# Recognition of a heme-degrading domain by a nanobody

The target is a heme-degrading domain-containing protein from Erysipelotrichales, possibly a single domain of it, and the binder is a 126-residue nanobody. All structures and binding effects described here come from calculation rather than experiment.

Target sequence: MEELLQLEKDLSFISFDHEDAYHLGQMLVDKVNTQNLKPLRIRIVLNHDIVFQYLMNGKNGEEWLNRKQKTVEMFEHSSYYIWTCQETNHQYDKYLDDDSMAICGGGFPLIVNDEIIGCCIVSGLQHDQDHQIIVDCLKELKRKKEDL

Starting nanobody: EVQLVESGGGLVQAGDSLRLSCTASGRTLSFFAVAWFRQAPGKEREFVSVIFPDSDTTDYADSVRGRFSISADSAKNTVYLQMNSLKPEDTAVYYCAVSSQPSYFTASEPERYRHWGQGTQVTVSS

This is the structural model for those sequences.
Amino acid sequence: MEELLQLEKDLSFISFDHEDAYHLGQMLVDKVNTQNLKPLRIRIVLNHDIVFQYLMNGKNGEEWLNRKQKTVEMFEHSSYYIWTCQETNHQYDKYLDDDSMAICGGGFPLIVNDEIIGCCIVSGLQHDQDHQIIVDCLKELKRKKEDL
Amino acid sequence: EVQLVESGGGLVQAGDSLRLSCTASGRTLSFFAVAWFRQAPGKEREFVSVIFPDSDTTDYADSVRGRFSISADSAKNTVYLQMNSLKPEDTAVYYCAVSSQPSYFTASEPERYRHWGQGTQVTVSS
Repeated sequence: MEELLQLEKDLSFISFDHEDAYHLGQMLVDKVNTQNLKPLRIRIVLNHDIVFQYLMNGKNGEEWLNRKQKTVEMFEHSSYYIWTCQETNHQYDKYLDDDSMAICGGGFPLIVNDEIIGCCIVSGLQHDQDHQIIVDCLKELKRKKEDL
Repeated sequence: EVQLVESGGGLVQAGDSLRLSCTASGRTLSFFAVAWFRQAPGKEREFVSVIFPDSDTTDYADSVRGRFSISADSAKNTVYLQMNSLKPEDTAVYYCAVSSQPSYFTASEPERYRHWGQGTQVTVSS
């Protein structure tokens, strides 16, 4: 749990705009193709606007994206952290019957100067792998932005 | 509202195979965790297997791992339990159930499942 909170701090940005969102979306698609993973649903939200959404071939519908987004927006942490808290401490028992939420990995807050301005949502893999692909792509994006 | 109908139960001999089906109406199963439980006379419900159809992720109770296989057919909105090498101790009423929260640690807990089928009897004679 503490490591997941530190990860959110480590993957925060000084700036994050619509072009960054587009590049993050492309990186996620490229990761699927280069690693021969199952197809994803991808959504990136900034200031309550969907600025990137892509459903790869074989994926239909937005329900998982909506549910994961709501979880991140309501609890203000990665949905994998929320899942860990539920598994460890039963912190979210009252939401287990709430079909509008998804207590599983694949949602990650986009943080700029200690403020959550949006989220990156992925659906289509095992939920810990959904989480990890976002983390890997955010690490790469952060490194690229620091080289500019 | 989701409704579940199991089928495929019956009387078989030890060593035989049987395939159970769980067909849903009202909601698409790809948005749920879908599990099989079983209950032998005088015993509590026992977790058998779970699938998360959207990611095709599966898990099994140790007592059936390697003998049973769970799968989904999204076009038919149906989950299957293929039961091979059946033993008399597999005799039970088998129930299909769905949960809206995909949680691997709680997938074996019957209280996490909101909707249940009526069950189908599987009897394995020696």

Residues are numbered sequentially along each chain, without an antibody numbering scheme. In the starting design, CDR1 places Phe31 against target Glu63 and Trp64, while Arg27 forms salt bridges with target Glu63 and Asp99. In CDR2, Asp54 pairs with target Arg41 and Lys59. CDR3 sets Pro102 against target Trp64 and Cys104, Tyr104 against target Gln126 and His127, and Phe105 against target Trp83. Each round mutates the current lead, initially this design, and is compared with it.

## Round 1: Phe31Trp

The Phe31Trp change seems to do nothing to predicted binding. The larger CDR1 ring keeps the contacts with target Glu63 and Trp64 and the backbone hydrogen bond to Arg67. It also reaches target Arg41 and Gly61 and hydrogen-bonds to Glu63, without evident benefit. Phe31 stays.

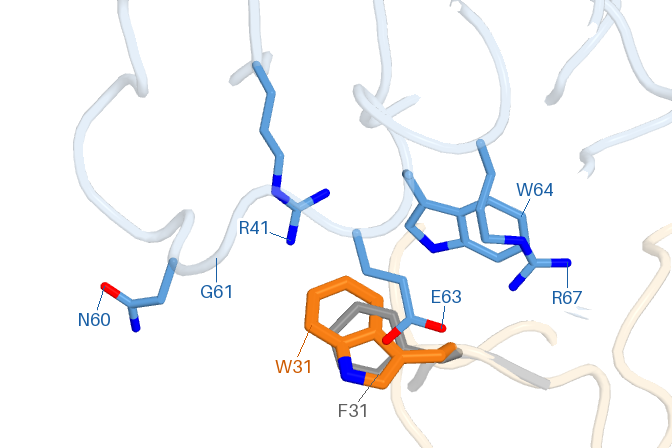
Phe31Trp near target Glu63, Trp64 and Arg67, with the old side chain gray, the new one orange and target residues blue. Dashes in these pictures mark polar contacts in a single prediction; the text counts only contacts that most of the models share.

## Round 2: Tyr104Leu

Introduce Tyr104Leu and what you get is no real shift in predicted binding. The CDR3 tyrosine rests against target Gln126 and His127, whereas leucine finds no lasting partner. Those ring contacts probably contribute little. The lead is unchanged.

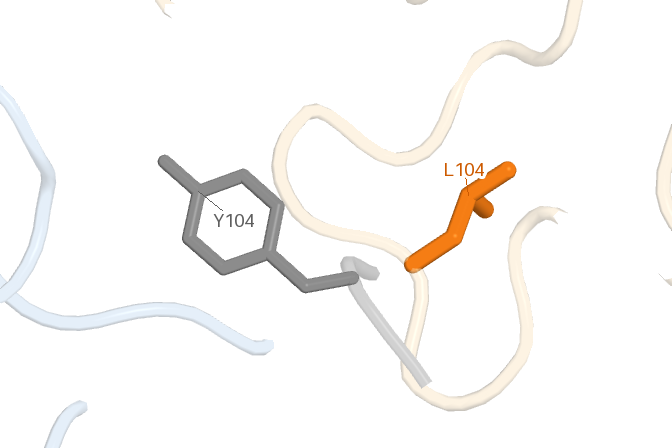
Tyr104Leu, with the old binder laid onto the new pose and no target residue near enough to draw.

## Round 3: Phe31Ile

Looking at Phe31Ile, the computed verdict is neutral. Isoleucine gives up target Trp64 but retains Glu63 and the backbone bond to Arg67, while binder Asp54 gains a hydrogen bond to target Ser123. An aromatic ring appears optional here. The mutation is not kept.

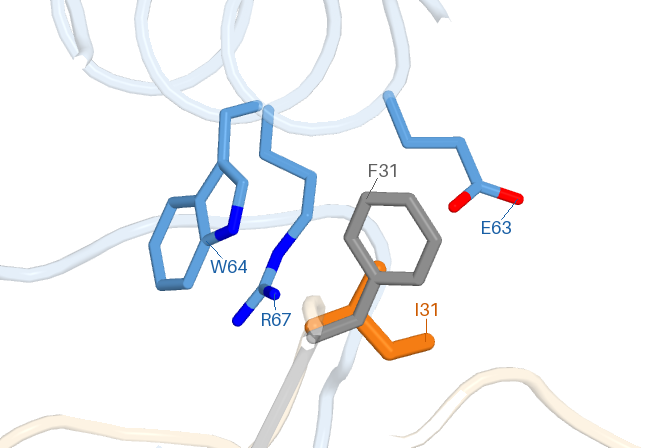
Phe31Ile beside target Glu63, Trp64 and Arg67.

## Round 4: Ser55Asp and Ser100Pro

The modelled complex bearing Ser55Asp and Ser100Pro is likely about as tight as the current lead's. In CDR2, aspartate reproduces serine's contacts with target Lys38 and Leu125. In CDR3, proline keeps the backbone bond to target Arg67 and trades a hydrogen bond to Asp99 for packing against Asp97 and Asp99. Binder Thr57 and Tyr104 lose touch with target Gln126. Neither mutation is retained.

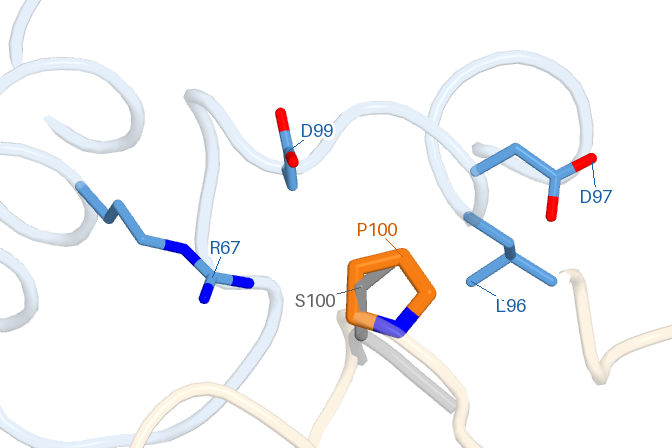
Ser100Pro among target Arg67, Leu96, Asp97 and Asp99.

## Round 5: Tyr104Phe

The Tyr104Phe change seems to leave predicted binding where it was. Without the hydroxyl, the ring leaves target His127 and only grazes Gln126. As with leucine, giving up these contacts appears to cost little. The starting design remains the lead.

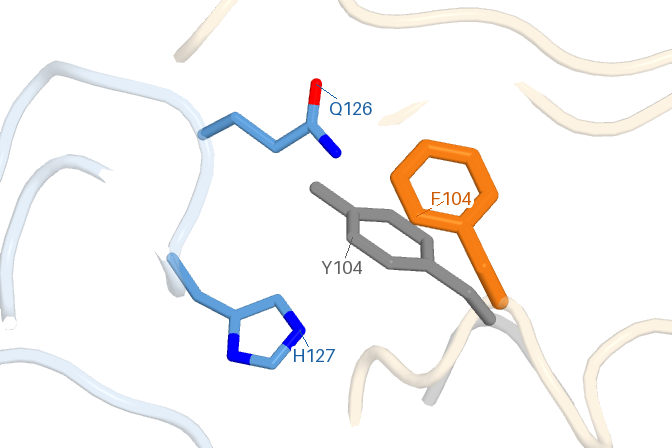
Tyr104Phe with target Gln126 and His127.

## Round 6: Pro102Ile and Phe105Arg

Introduce Pro102Ile with Phe105Arg and predicted binding declines steeply. The original CDR3 residues lie against target Trp64, Cys104 and Trp83, but the mutant cannot be placed reliably, so its contacts are unknown. Losing proline's backbone constraint or bringing a long, charged side chain to this surface could each be responsible. Both are discarded.

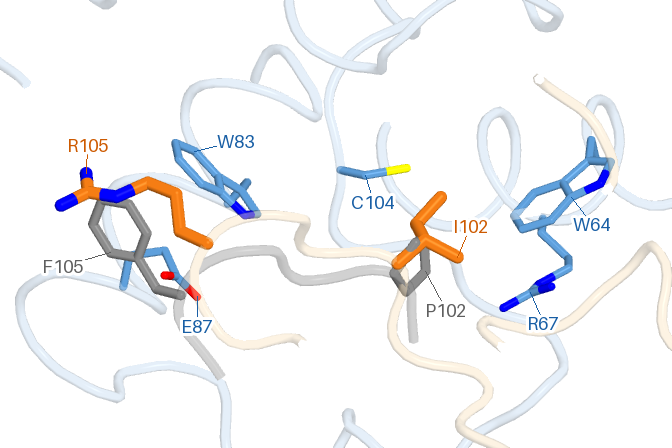
Pro102Ile and Phe105Arg with target Trp64, Arg67, Trp83, Glu87 and Cys104.

## Round 7: Ser30Phe and Phe105Tyr

For Ser30Phe with Phe105Tyr, the computed verdict is unfavorable. In the lead, Ser30 of CDR1 just brushes target Trp64, and Phe105 leans on target Trp83. Both mutations add bulk, but the mutant's position is too uncertain to reveal a cause. The lead stands.

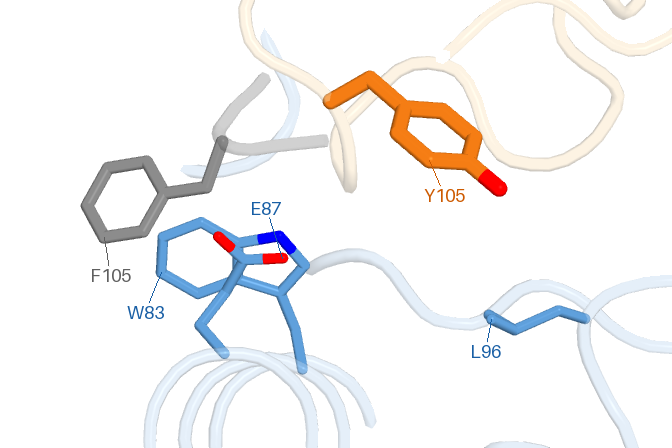
Phe105Tyr near target Trp83, Glu87 and Leu96.

## Round 8: Ser55Asn

The modelled complex bearing Ser55Asn is likely tighter than the current lead's. The backbone bond to target Lys38 persists, and packing against target Leu125 gives way to a hydrogen bond with its backbone. Binder Tyr104 loses target Gln126. Asparagine's amide, which can donate hydrogen bonds as aspartate cannot, may suit this loop. This design becomes the lead.

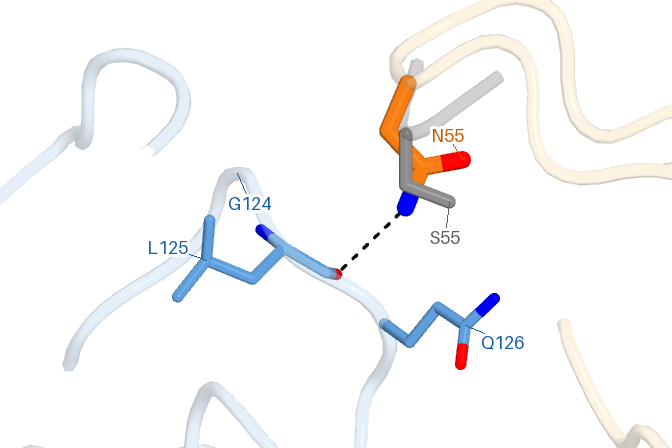
Ser55Asn beside target Gly124, Leu125 and Gln126.

## Round 9: Gln101Leu and Ser103Tyr

The Gln101Leu and Ser103Tyr changes together seem to help predicted binding. Binder Gln101 touches target Leu96 and hydrogen-bonds to the backbone of Asp98, Met101 and Ile103; leucine instead nestles among target Gln86, Leu96 and Ile103. Binder Ser103 hydrogen-bonds to target Glu87; tyrosine lies against target Cys104 and His127 and makes a backbone hydrogen bond to Trp83.

The nanobody also shifts. Its Arg27 exchanges target Glu63 for Asp97, Phe31 and Phe32 gain target Arg67 and Asp99 respectively, Ser30 loses a backbone bond to target Trp64, and Asp54 loses its salt bridge to target Lys59. Greater nonpolar burial plausibly explains the gain, though neither mutation can be credited alone. Both are carried forward.

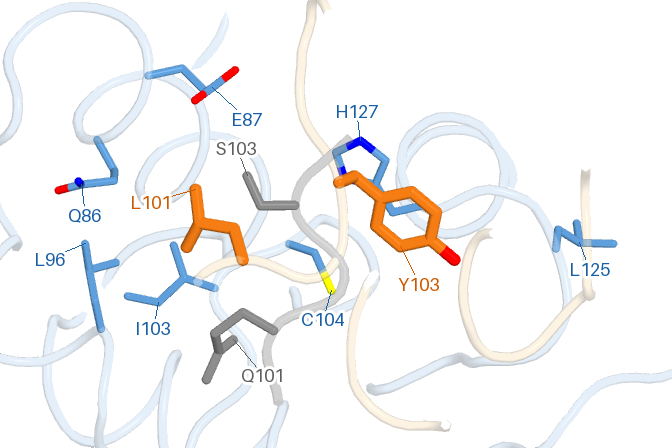
Gln101Leu and Ser103Tyr among target Gln86, Glu87, Leu96, Ile103, Cys104 and His127.

## Round 10: Pro53Ile

Introduce Pro53Ile and what you get is a large fall in predicted binding. The CDR2 proline sits against target Trp64, while isoleucine holds no stable contact. Binder Asp54, Leu101 and Phe105 also lose interactions with target Gly124, Gln86 and Glu87, respectively. Such distant losses suggest that proline's rigid ring helps seat the whole nanobody. Pro53 stays.

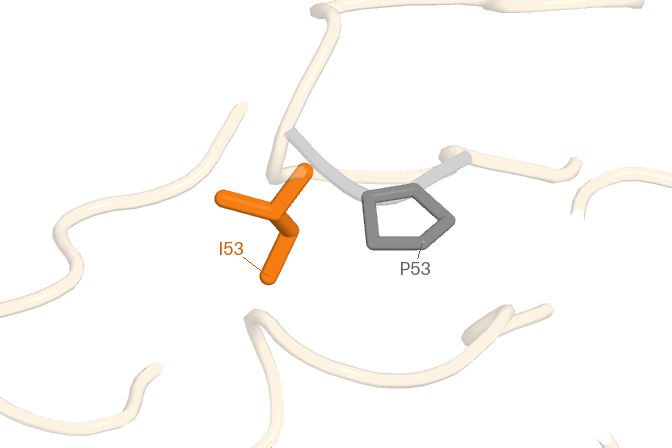
Pro53Ile, with the old binder laid onto the new pose and no target residue within drawing range.

## Round 11: Phe31Asn and Phe105Tyr

Looking at Phe31Asn with Phe105Tyr, the computed verdict is unfavorable. Asparagine replaces ring packing against target Glu63, Trp64 and Arg67 with hydrogen bonds to Glu63 and Arg67. Tyrosine still meets target Trp83 and Glu87 but lacks the backbone bond to Glu87, and binder Leu101 loses target Gln86. Phe105Tyr also appears in round 7, which makes it suspect without isolating it. Neither mutation is kept.

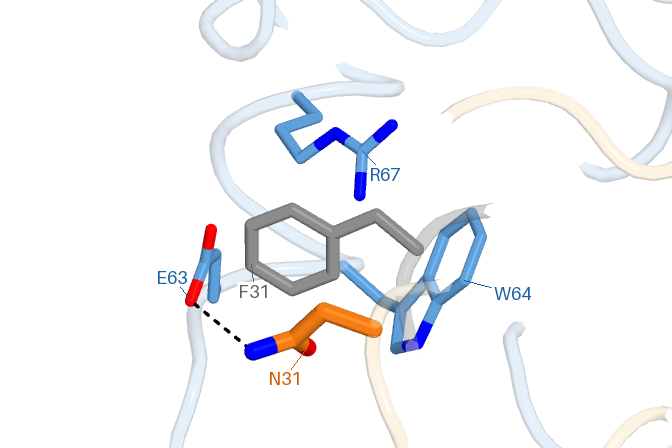
Phe31Asn beside target Glu63, Trp64 and Arg67.

## Round 12: Tyr103Asp

The modelled complex bearing Tyr103Asp is likely far looser than the current lead's. Aspartate only skims target Leu125, Gln126 and His127, forfeiting tyrosine's packing and its backbone bond to Trp83. Binder Asp54 regains target Lys59, but Arg27, Phe32 and Pro53 all lose contacts. A short carboxylate probably cannot fill the ring's place and is costly to strip of water. Tyr103 stays.

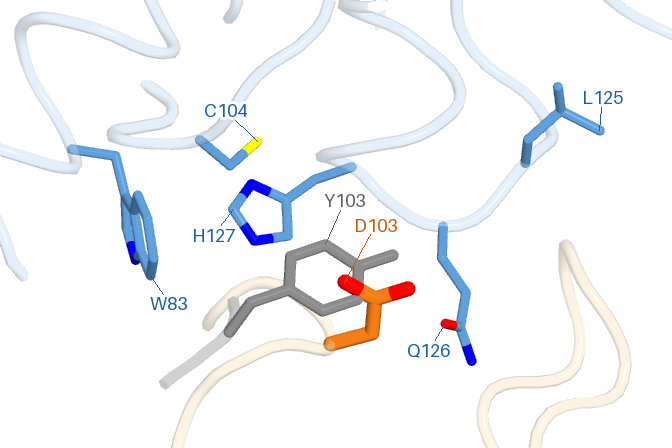
Tyr103Asp with target Trp83, Cys104, Leu125, Gln126 and His127.

## Round 13: Tyr104Arg and Phe105Ser

The Tyr104Arg and Phe105Ser changes seem to help predicted binding. Binder Tyr104 by now rests against target Glu87, and arginine turns that contact into a salt bridge. Serine preserves phenylalanine's contact with target Trp83 and backbone bond to Glu87, and adds a hydrogen bond to Glu87. Binder Arg27 loses target Asp97. The pair probably complements the glutamate better than the rings do, and it joins the lead.

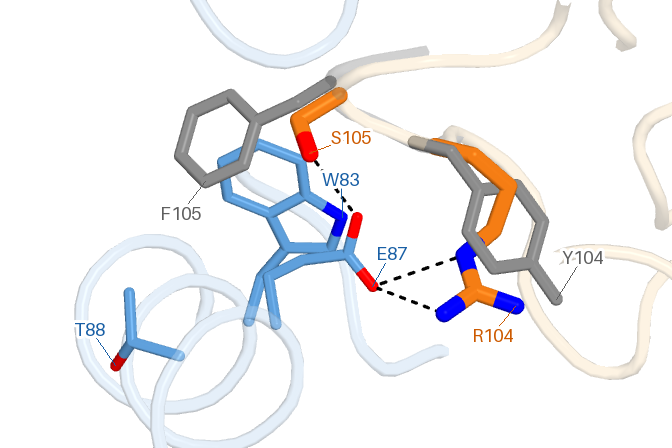
Tyr104Arg and Phe105Ser near target Trp83, Glu87 and Thr88.

## Round 14: Phe31Tyr

Introduce Phe31Tyr and predicted binding hardly moves. Tyrosine keeps target Glu63 and Arg67 but leaves Trp64, while binder Arg27 recovers its salt bridge to target Asp97. The position again appears tolerant among bulky side chains. Phe31 is retained.

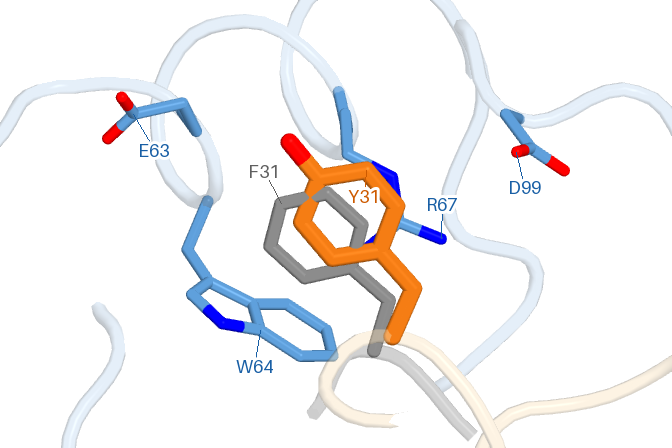
Phe31Tyr with target Glu63, Trp64, Arg67 and Asp99.

## Round 15: Asp54Glu

For Asp54Glu, the computed verdict is favorable. In the current lead, this CDR2 aspartate forms salt bridges with target Arg41 and Lys59. Glutamate pairs with target Lys68 instead and hydrogen-bonds to Ser123. Both acids touch target Trp64, bond to the Gly124 backbone and lie near the like charge of Asp130. The extra methylene may let the carboxylate reach a better-fitting polar site. Glu54 is carried forward.

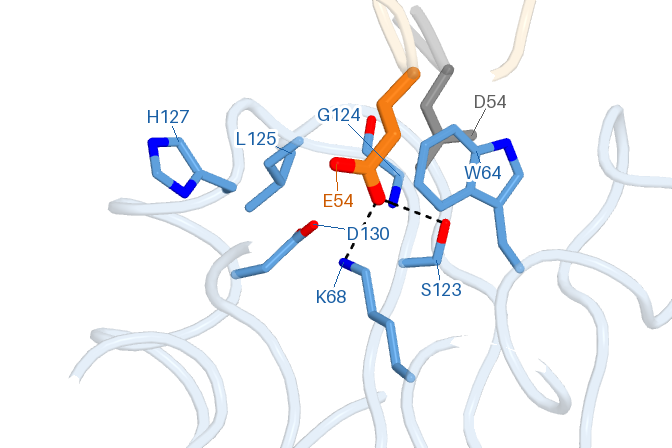
Asp54Glu among target Trp64, Lys68, Ser123, Gly124 and Asp130.

## Round 16: Thr57Ser and Ser100Pro

The modelled complex bearing Thr57Ser and Ser100Pro is likely looser than the current lead's. The mutated residues keep their respective partners, target Gln126 and Leu96, so local contacts do not explain the decline. Binder Arg27 and Phe31 gain target Asp97 and Asp99, but Phe32 loses Asp99, Pro53 leaves target Trp64, and Glu54 loses target Lys68. A disturbed CDR2 may be the cause. Neither mutation is kept.

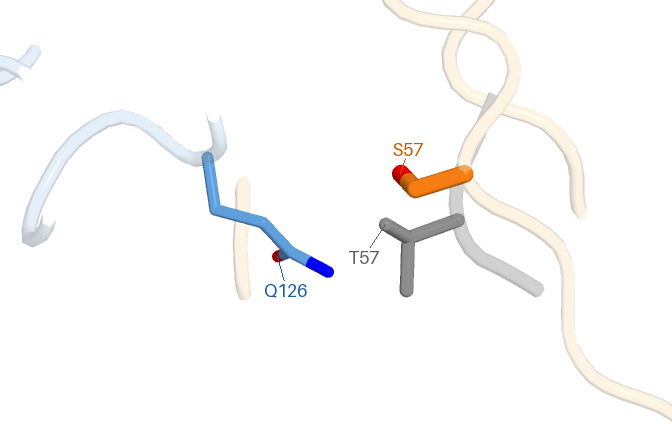
Thr57Ser beside target Gln126.

## What the target asks of a binder

The best design is that of round 15, carrying Asp54Glu, Ser55Asn, Gln101Leu, Ser103Tyr, Tyr104Arg and Phe105Ser. It is predicted to bind far better than the starting design, and its interface is modelled with confidence.

Final nanobody: EVQLVESGGGLVQAGDSLRLSCTASGRTLSFFAVAWFRQAPGKEREFVSVIFPENDTTDYADSVRGRFSISADSAKNTVYLQMNSLKPEDTAVYYCAVSSLPYRSTASEPERYRHWGQGTQVTVSS

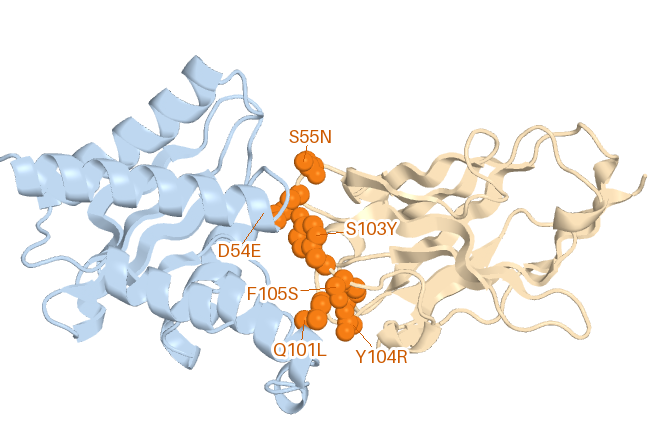
The final complex, with the target pale blue, the binder pale orange and side chains that differ from the start as orange spheres.

The predictions favor a largely nonpolar core. Binder Pro53 and Pro102 meet target Trp64, Leu101 sits against target Leu96 and Ile103, and the ring of Tyr103 covers target Cys104 and His127.

Around that core, they favor matched polar groups: binder Glu54 for target Lys68 and Ser123, and binder Arg104 with a small Ser105 for target Glu87. Binder Arg27, Arg112 and Arg114 pair with target Asp99, Glu87 and Asp97, respectively. Asparagine is preferred at binder position 55, although its contacts are not evident in the final model, and position 31 accepts several bulky side chains.

The clearest things to avoid are isoleucine in place of binder Pro53 and aspartate in place of Tyr103. The predictions also caution against replacing binder Pro102 or putting tyrosine or arginine at position 105, although these mutations are only ever tested alongside others.